The target is a DUF433 domain-containing protein from Truepera sp.

Target sequence: MAIALEPIPLPLTADEHGVVRVTGTRVPIDFIVYDYRNGATAEDIVEHYPTLKLSDVHAVLSYYLEHRREVDAYVAEQEGLANAKRHEVERAYQRKDLRERLLARLQNPPPDSSR

Starting nanobody, numbered sequentially along the chain: QVQLQESGGGLVQAGGSLTLSCAVSGLTDDIYGMGWFRQAPGKEREFVAAISRILDLIYYTDSVKGRFTISRDNAKNTVFLQMNSLKPEDTAVYYCAASRSANPLGSRIREKYNYWGQGTQVTVSS

Computed backbone of the complex, before any changes:
Amino acid sequence: MAIALEPIPLPLTADEHGVVRVTGTRVPIDFIVYDYRNGATAEDIVEHYPTLKLSDVHAVLSYYLEHRREVDAYVAEQEGLANAKRHEVERAYQRKDLRERLLARLQNPPPDSSR
Amino acid sequence: QVQLQESGGGLVQAGGSLTLSCAVSGLTDDIYGMGWFRQAPGKEREFVAAISRILDLIYYTDSVKGRFTISRDNAKNTVFLQMNSLKPEDTAVYYCAASRSANPLGSRIREKYNYWGQGTQVTVSS
């Protein structure tokens, strides 16, 4: 009997916001690509993210090597969104903190600063 | 520059079918998403369907799932919207759109689309 050749499904799933993760895990494709670019083997990646199957990591890396431009653009966009979000949160916190300090002064003026 | 040209609109009776086409030309190297939007009179332009170059991911708005199919040709310069089981509420101007975003979905989806066609009218009579 000859070996039956069946396609192996690509283990990547996108959510409703277009975020791509390894199917059945919370690990974004970005993390695999980042480790690979820094010289990690598939085995190193599984050690770093133990919920991943070695076969799935190899499948993702194979897809990446065949679609490098598209995946690189996706990863860069995700990095840009994460950086912009962090800046937005930091700015909102600074504004909220300043407002809170100002309101506290209006309600509880410093005892030595009557100006 | 990227240019988009829709075709295939027209008048059809309820239950009928239409296929919309969108020809894409110009500098397309950084186009990672293609989509269809529609605008009925007095309403905001709404998302209908999109296809991404990454994983060939396909997204539909709920009201068209199972009835509409988005696809592209092997050359990736033409995008299609096959519309089956059409209803009067599908009546709208349909716009083809292209995105430089590698993730053409998510919040503020219209803002992710950089290039727009002129639109093609689809009218579904009862």
């Amino acid at each position: 009997m000859a070996i039956a050749l069946e396609p192996i499904p690509l283990p990547l799933t996108a959510d409703e916001h277009g975020v791509v993760r390894v199917t059945g895990t919370r690990v974004p494709i970005d993390f695999i690509v980042y480790d690979y670019r820094n010289g990690a083997t598939a085995e190193d990646i599984v050690e770093h993210y133990p919920t991943l199957k070695l076969s799935d990591v190899h499948a993702v890396l194979s897809y990446y090597l065949e679609h490098r431009r598209e995946v690189d653009a996706y990863v860069a966009e995700q990095e840009g969104l994460a950086n912009a979000k962090r800046h937005e949160v930091e700015r909102a916190y600074q504004r909220k903190d300043l407002r809170e300090r100002l309101l506290a002064r209006l309600q509880n003026p410093p005892p030595d600063s009557s100006r | 520059q990227v240019q988009l040209q829709e075709s295939g609109g027209g008048l059809v009776q309820a239950g009928g079918s239409l296929t919309l086409s969108c020809a894409v030309s110009g500098l397309t190297d950084d186009i990672y998403g293609m989509g269809w939007f529609r605008q009925a009179p007095g309403k905001e332009r709404e998302f209908v369907a999109a296809i991404s170059r990454i994983l060939d991911l396909i997204y539909y708005t709920d009201s068209v799932k199972g009835r509409f199919t988005i696809s592209r040709d092997n050359a990736k310069n033409t995008v299609f919207l096959q519309m089956n089981s059409l209803k009067p509420e599908d009546t709208a101007v349909y716009y083809c759109a292209a995105s430089r975003s590698a993730n053409p979905l998510g919040s503020r989806i219209r803002e992710k689309y950089n290039y727009w066609g002129q639109g093609t009218q689809v009218t579904v009579s009862s």

All structures and binding outcomes below come from computation, and none has been measured.

## Variant 1: position 54

What happens with glycine in place of the binder's Ile54, a CDR2 residue that rests against the target's helical Val71 and Tyr74?

The mutation is predicted to be damaging, and the complex can no longer be modelled reliably. Glycine has no side chain, so it probably leaves this hydrophobic patch uncovered. The starting nanobody remains the working design.

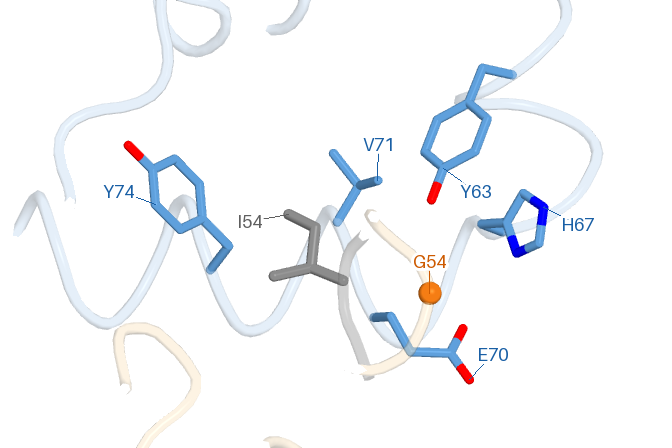
Glycine in place of Ile54 near target Val71 and Tyr74, with the old side chain gray, the new residue orange and target residues blue. These views use one predicted model apiece and draw its polar contacts as dashes; some don't hold up in repeat predictions, and the text doesn't count them.

## Variant 2: positions 54, 55 and 101

How does the binder fare with valine in place of Ile54, histidine in place of Leu55 and glycine in place of Ser101? Ile54 meets the target's Val71 and Tyr74. Leu55 nestles among target Leu10, Leu12, Val20 and Tyr63, with a backbone hydrogen bond to Tyr63. Ser101, in CDR3, hydrogen-bonds to target Glu77.

The result is a large predicted loss, with no dependable placement on the target. Reduced hydrophobic bulk, a polar ring in an oily pocket and a missing hydroxyl could each contribute.

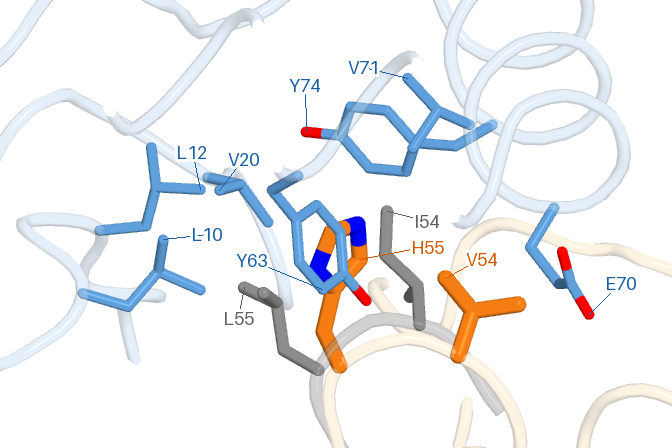
Histidine 55 and valine 54, laid onto the earlier pose, near target Leu12, Val20, Tyr63 and Val71.

## Variant 3: position 101

Can the binder take valine in place of Ser101, whose partner is the target's Glu77?

The predicted effect is negative, and the binding geometry becomes uncertain. Valine has no hydroxyl to offer the carboxylate, which suggests that serine's hydrogen bond matters.

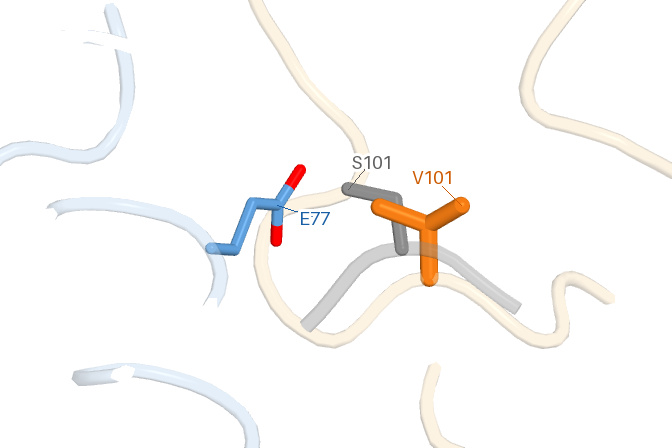
Valine in place of Ser101, beside target Glu77.

## Variant 4: positions 32 and 56

What follows from glutamine in place of the binder's Tyr32 and glycine in place of its Asp56? Tyr32, in CDR1, lies against the target's Glu70 and Ala73, while Asp56 has no consistent partner.

This pair brings a predicted loss and an unsettled model. Removing the ring from the target helix is a plausible cause, though glycine might also loosen CDR2.

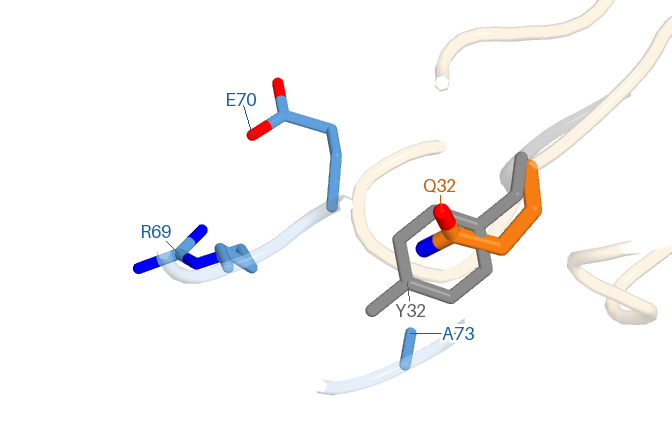
Glutamine in place of Tyr32, near target Arg69, Glu70 and Ala73.

## Variant 5: positions 53, 54 and 103

Consider leucine in place of the binder's Arg53, alanine in place of Ile54 and tyrosine in place of Asn103. Arg53 forms a salt bridge with target Glu70 but sits near the similarly charged Arg69. Ile54 covers target Val71 and Tyr74, and Asn103 touches target Gly18 and hydrogen-bonds to the His17 backbone. What is the net effect?

The combination is predicted to be severely damaging and yields no trustworthy complex. It removes a charge pair, shrinks a hydrophobic contact and adds a bulky ring, so the cause cannot be singled out.

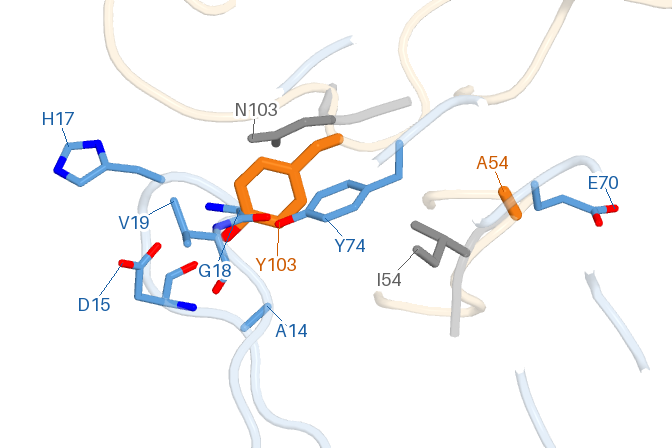
Tyrosine 103 and alanine 54, laid onto the earlier pose, near target His17, Gly18 and Tyr74.

## Variant 6: positions 29, 55 and 59

What about asparagine in place of the binder's Asp29, tyrosine in place of Leu55 and threonine in place of Tyr59? Leu55 occupies the pocket by the target's Tyr63. Asp29 only grazes target Arg69, and Tyr59 brushes target Ala14, Asp15 and Gly18.

The predicted effect is strongly negative, and the binder's position is unresolved. Position 55 is the likeliest suspect, since it has the closest contact and tyrosine may fit its pocket poorly.

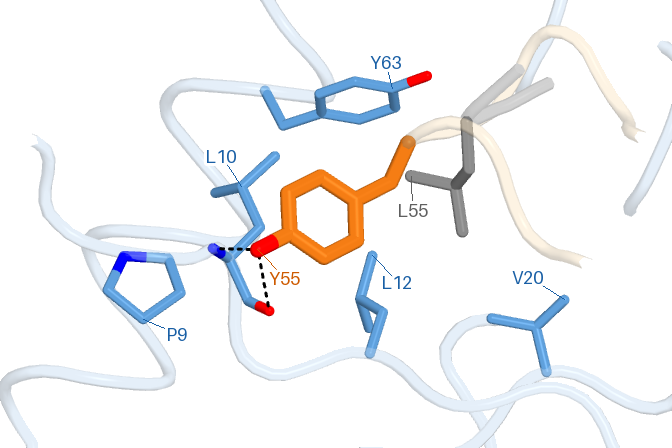
Tyrosine in place of Leu55, among target Leu10, Leu12, Val20 and Tyr63.

## Variant 7: positions 32, 54 and 105

How does the binder respond to glutamine in place of Tyr32, phenylalanine in place of Ile54 and lysine in place of Leu105? Tyr32 contacts the target's Glu70 and Ala73, Ile54 its Val71 and Tyr74, and Leu105 skims its Glu16 and His17.

A large loss is predicted, with no credible bound arrangement. Phenylalanine may be too bulky for position 54, but the other mutations could share responsibility.

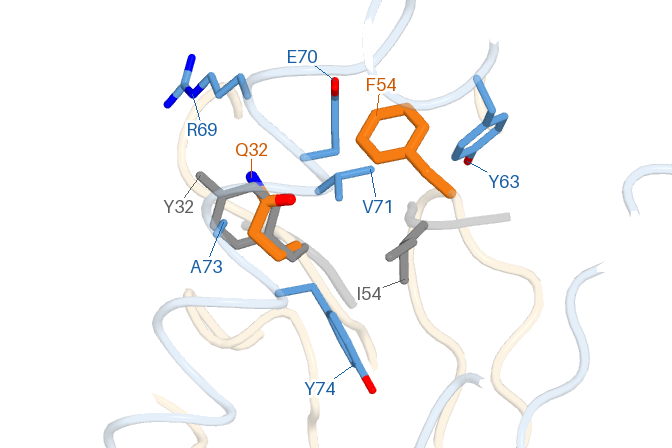
Phenylalanine 54 and glutamine 32 near target Glu70, Val71, Ala73 and Tyr74.

## Variant 8: positions 32 and 102

What if the binder has glutamine in place of Tyr32 and methionine in place of Ala102? Tyr32 leans on the target's Glu70 and Ala73. Ala102 sits against target Ala73 and Tyr74, and makes a backbone hydrogen bond with Glu77.

The variant is predicted to be highly damaging, and its docking is unreliable. It fares worse than the pairing of glutamine 32 with glycine 56, hinting that methionine crowds the helix.

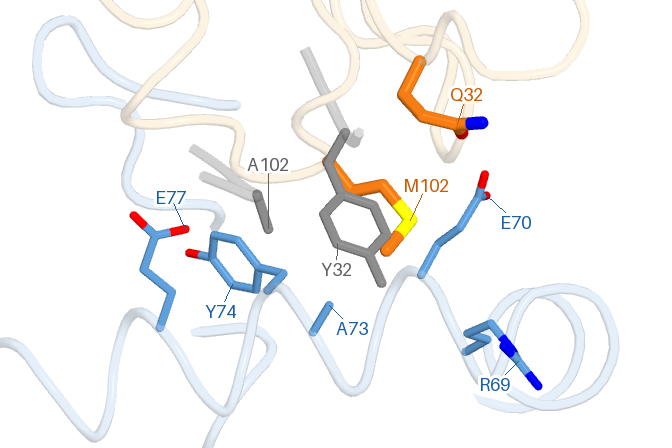
Methionine 102 and glutamine 32 near target Glu70, Ala73, Tyr74 and Glu77.

## Variant 9: position 54

Does leucine in place of the binder's Ile54 change anything against the target's Val71 and Tyr74?

It is predicted to be advantageous, and this variant becomes the working design. Leucine keeps the same partners, and the binder's Arg53 no longer lies close to target Arg69. Leucine has isoleucine's size but branches farther from the backbone, which may suit the patch better.

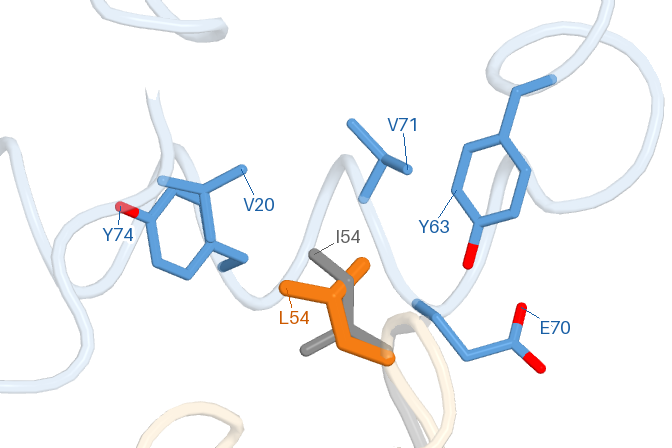
Leucine in place of Ile54, near target Tyr63, Val71 and Tyr74.

## Variant 10: position 102

What does leucine in place of the binder's Ala102 do beside the target's Ala73, Tyr74 and Glu77?

It produces a large predicted loss and leaves the binding mode in doubt. Together with the methionine variant, this suggests that only a small side chain fits so near the helix.

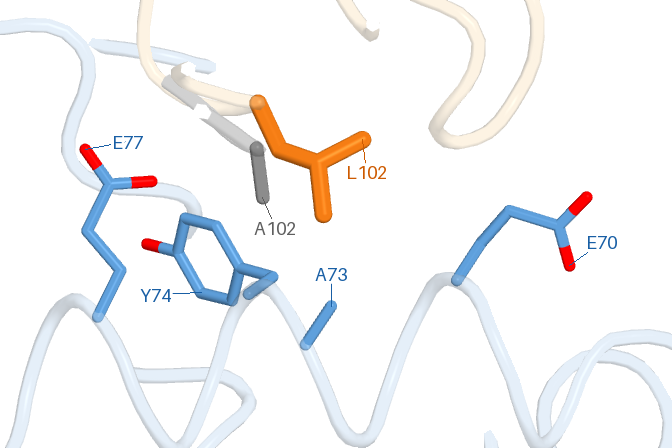
Leucine in place of Ala102, near target Ala73, Tyr74 and Glu77.

## Variant 11: positions 32 and 55

Take arginine in place of the binder's Tyr32 and tryptophan in place of Leu55. In the working design, Tyr32 spans the target's Arg69, Glu70 and Ala73, while Leu55 meets its Leu12, Val20 and Tyr63. How does the pair compare?

The predicted effect is negative. Tryptophan keeps the pocket contacts and also reaches target Leu10, Ile29 and Val71, but arginine only grazes Ala73. Elsewhere, the binder's Arg53 loses its contact with target Glu70, Leu57 shifts from target Ala14 to Val20, and Asn103 trades its hydrogen bond to target His17 for one to Gln78. A fuller pocket apparently does not offset the lost ring and the rearrangement.

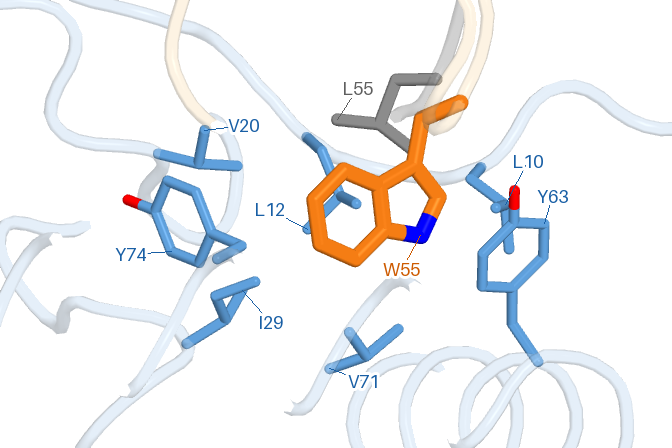
Tryptophan in place of Leu55, among target Leu10, Leu12, Val20, Ile29, Tyr63 and Val71.

## Variant 12: position 53

What is the effect of glycine in place of the binder's Arg53, which lies along the target's Glu70?

A loss is predicted. Glycine makes only glancing contact with target Tyr63 and Glu70, so arginine's long, positive side chain probably helps beside the glutamate.

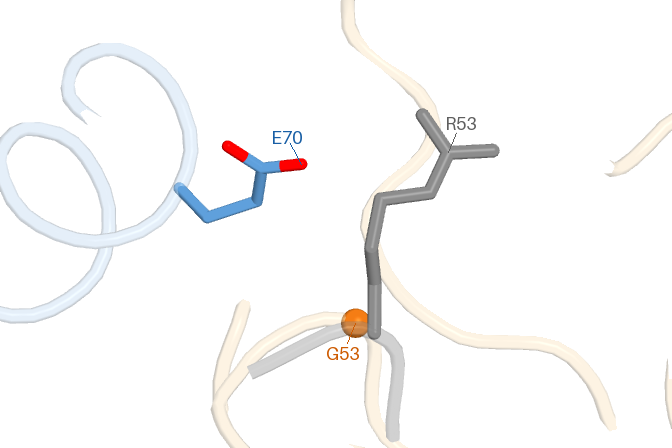
Glycine in place of Arg53, beside target Glu70.

## Variant 13: position 105

How does alanine in place of the binder's Leu105, which brushes the target's Glu16, affect the design?

The mutation is predicted to be tolerated, with essentially no change, and is not carried forward. Alanine has no lasting target contact, so leucine's light touch seems to contribute little.

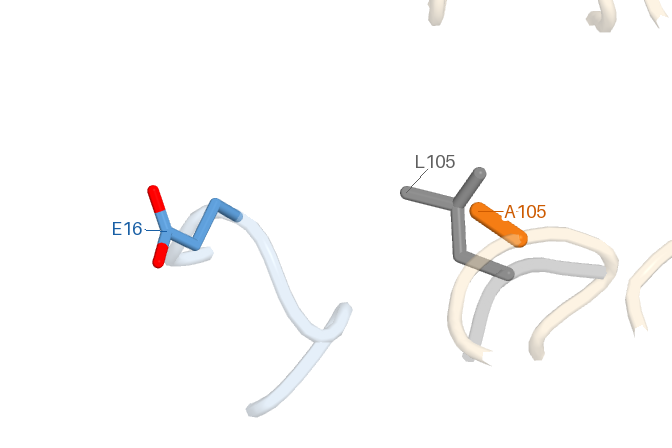
Alanine in place of Leu105, near target Glu16.

## Variant 14: positions 103 and 105

What comes of arginine in place of the binder's Asn103 together with alanine in place of Leu105? Asn103 touches the target's Gly18 and hydrogen-bonds to its His17 backbone, while Leu105 skims its Glu16.

The pair gives a large predicted gain, and both mutations enter the working design. Arginine keeps the His17 bond, lies against target Glu77 and Leu81, and hydrogen-bonds to Gln78. The binder's Ala105 now meets target His17 and Pro104 meets target Tyr74, although Leu57 leaves target Ala14. Since alanine alone was neutral, arginine probably drives the gain by reaching across to the helix, where its charge suits the acidic surroundings.

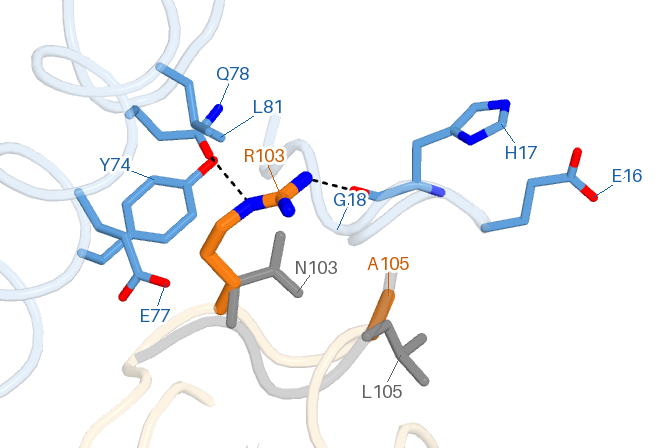
Arginine 103 and alanine 105 near target His17, Glu77, Gln78 and Leu81.

## Variant 15: positions 32, 53 and 105

How does the binder do with valine in place of Tyr32, glutamate in place of Arg53 and isoleucine in place of Ala105? Tyr32 covers the target's Arg69, Glu70 and Ala73, Arg53 forms a salt bridge with Glu70, and Ala105 touches target His17.

These mutations are predicted to be very damaging, and no reliable complex emerges. Glutamate would be expected to repel target Glu70, though the missing ring may matter as well.

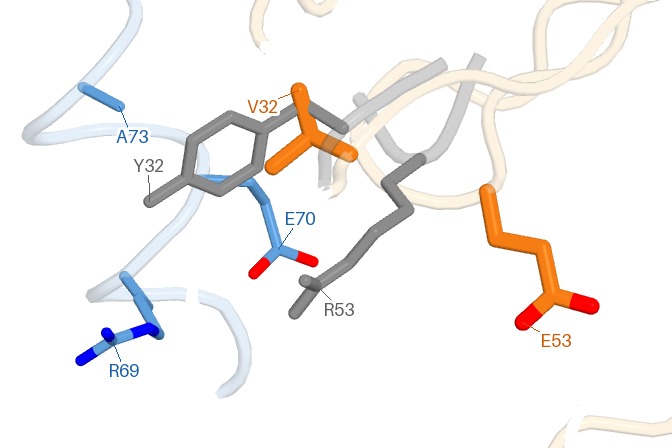
Glutamate 53 and valine 32, laid onto the earlier pose, near target Arg69, Glu70 and Ala73.

## Variant 16: positions 34, 52 and 109

What results from valine in place of the binder's Met34, leucine in place of Ser52 and glutamine in place of Ile109, none of which consistently touches the target?

The predicted effect is positive, and all three join the working design. The new residues also stay clear of the target. The binder's Leu57 regains target Ala14 and Pro104 meets target Gly18, while Arg103 and Ala105 lose their hold on target His17. These contacts do not clearly explain the gain, which may reflect a change in loop shape.

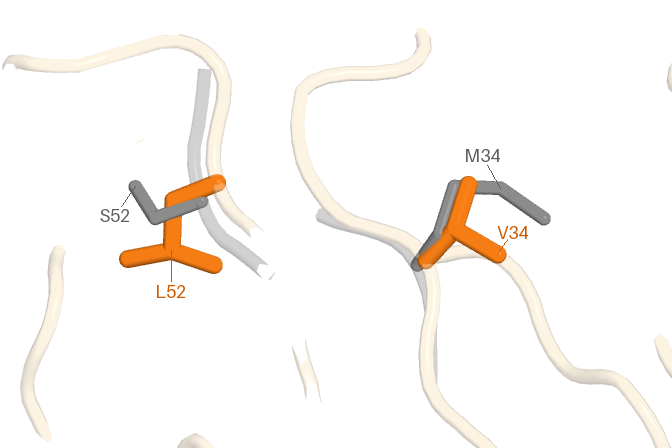
Valine 34 and leucine 52, with no target residue close enough to draw.

## Variant 17: positions 32, 105 and 109

What happens with asparagine in place of the binder's Tyr32, glycine in place of Ala105 and isoleucine in place of Gln109? Tyr32 rests on the target's Arg69, Glu70 and Ala73, Ala105 grazes its His17 and Gly18, and Gln109 has no regular partner.

The outcome is a large predicted loss. None of the new residues keeps a target contact. The binder's Arg53 loses its salt bridge and Pro104 leaves target Gly18 and Tyr74, although Arg103 picks up target His17 and Tyr74. Losing the tyrosine ring plausibly unseats the binder, but the other mutations may contribute.

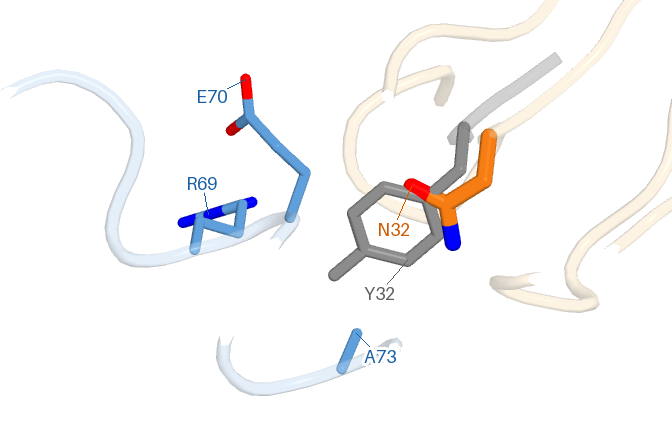
Asparagine in place of Tyr32, near target Arg69, Glu70 and Ala73.

## Variant 18: positions 30, 53 and 103

Suppose the binder has threonine in place of Asp30, glycine in place of Arg53 and phenylalanine in place of Arg103. Asp30 forms a salt bridge with target Arg69, and Arg53 with target Glu70. Arg103 engages target Glu77, Gln78 and Leu81. What is the outcome?

The predicted effect is sharply negative, with no convincing placement. Glycine 53 was already unfavorable alone, and removing the other charged partners probably deepens the loss.

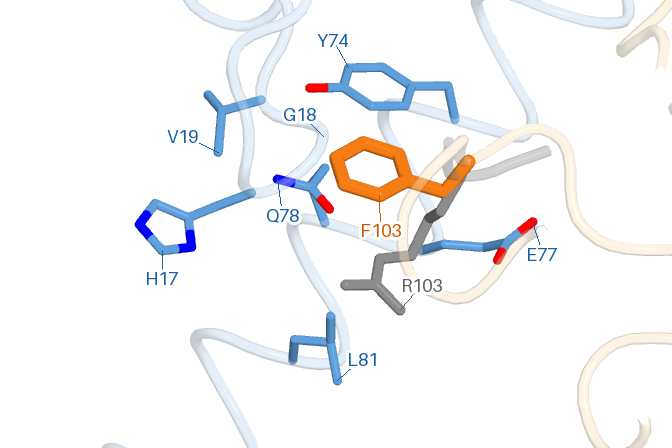
Phenylalanine in place of Arg103, laid onto the earlier pose, near target Glu77, Gln78 and Leu81.

## The overall design

Variant 16 is the best design, with a confidently modelled interface and a large predicted gain over the start. It carries Val34, Leu52, Leu54, Arg103, Ala105 and Gln109.

Final sequence: QVQLQESGGGLVQAGGSLTLSCAVSGLTDDIYGVGWFRQAPGKEREFVAAILRLLDLIYYTDSVKGRFTISRDNAKNTVFLQMNSLKPEDTAVYYCAASRSARPAGSRQREKYNYWGQGTQVTVSS

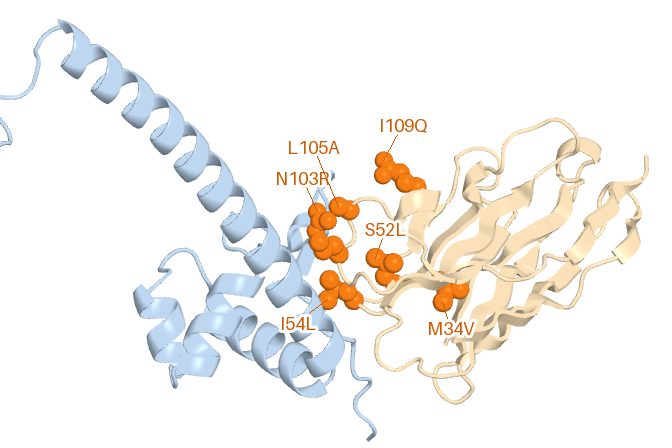
The final complex, with the target pale blue, the binder pale orange and side chains that differ from the start as orange spheres.

## What the target wants

The predictions favor a hydrophobic CDR2 tip, with leucine at binder position 54 against target Val71 and Tyr74, and leucine at 55 by target Leu12, Val20 and Tyr63. Beside it, they favor Tyr32 across the target helix and complementary charges, with Arg53 facing target Glu70 and Asp30 facing target Arg69. The evidence for positions 30, 32 and 55 comes only from combined mutations.

In CDR3, they favor Ser101 as a hydrogen-bond donor to target Glu77, a small Ala102, and a long, positive Arg103 reaching target Glu77, Gln78 and Leu81. Position 105 accepts leucine or alanine.

The clearest things to avoid are glycine at 53 or 54, valine at 101 and bulk at 102. Aromatic rings at 54, 55 or 103 and a negative charge at 53 also look unfavorable, though each appears only alongside other mutations.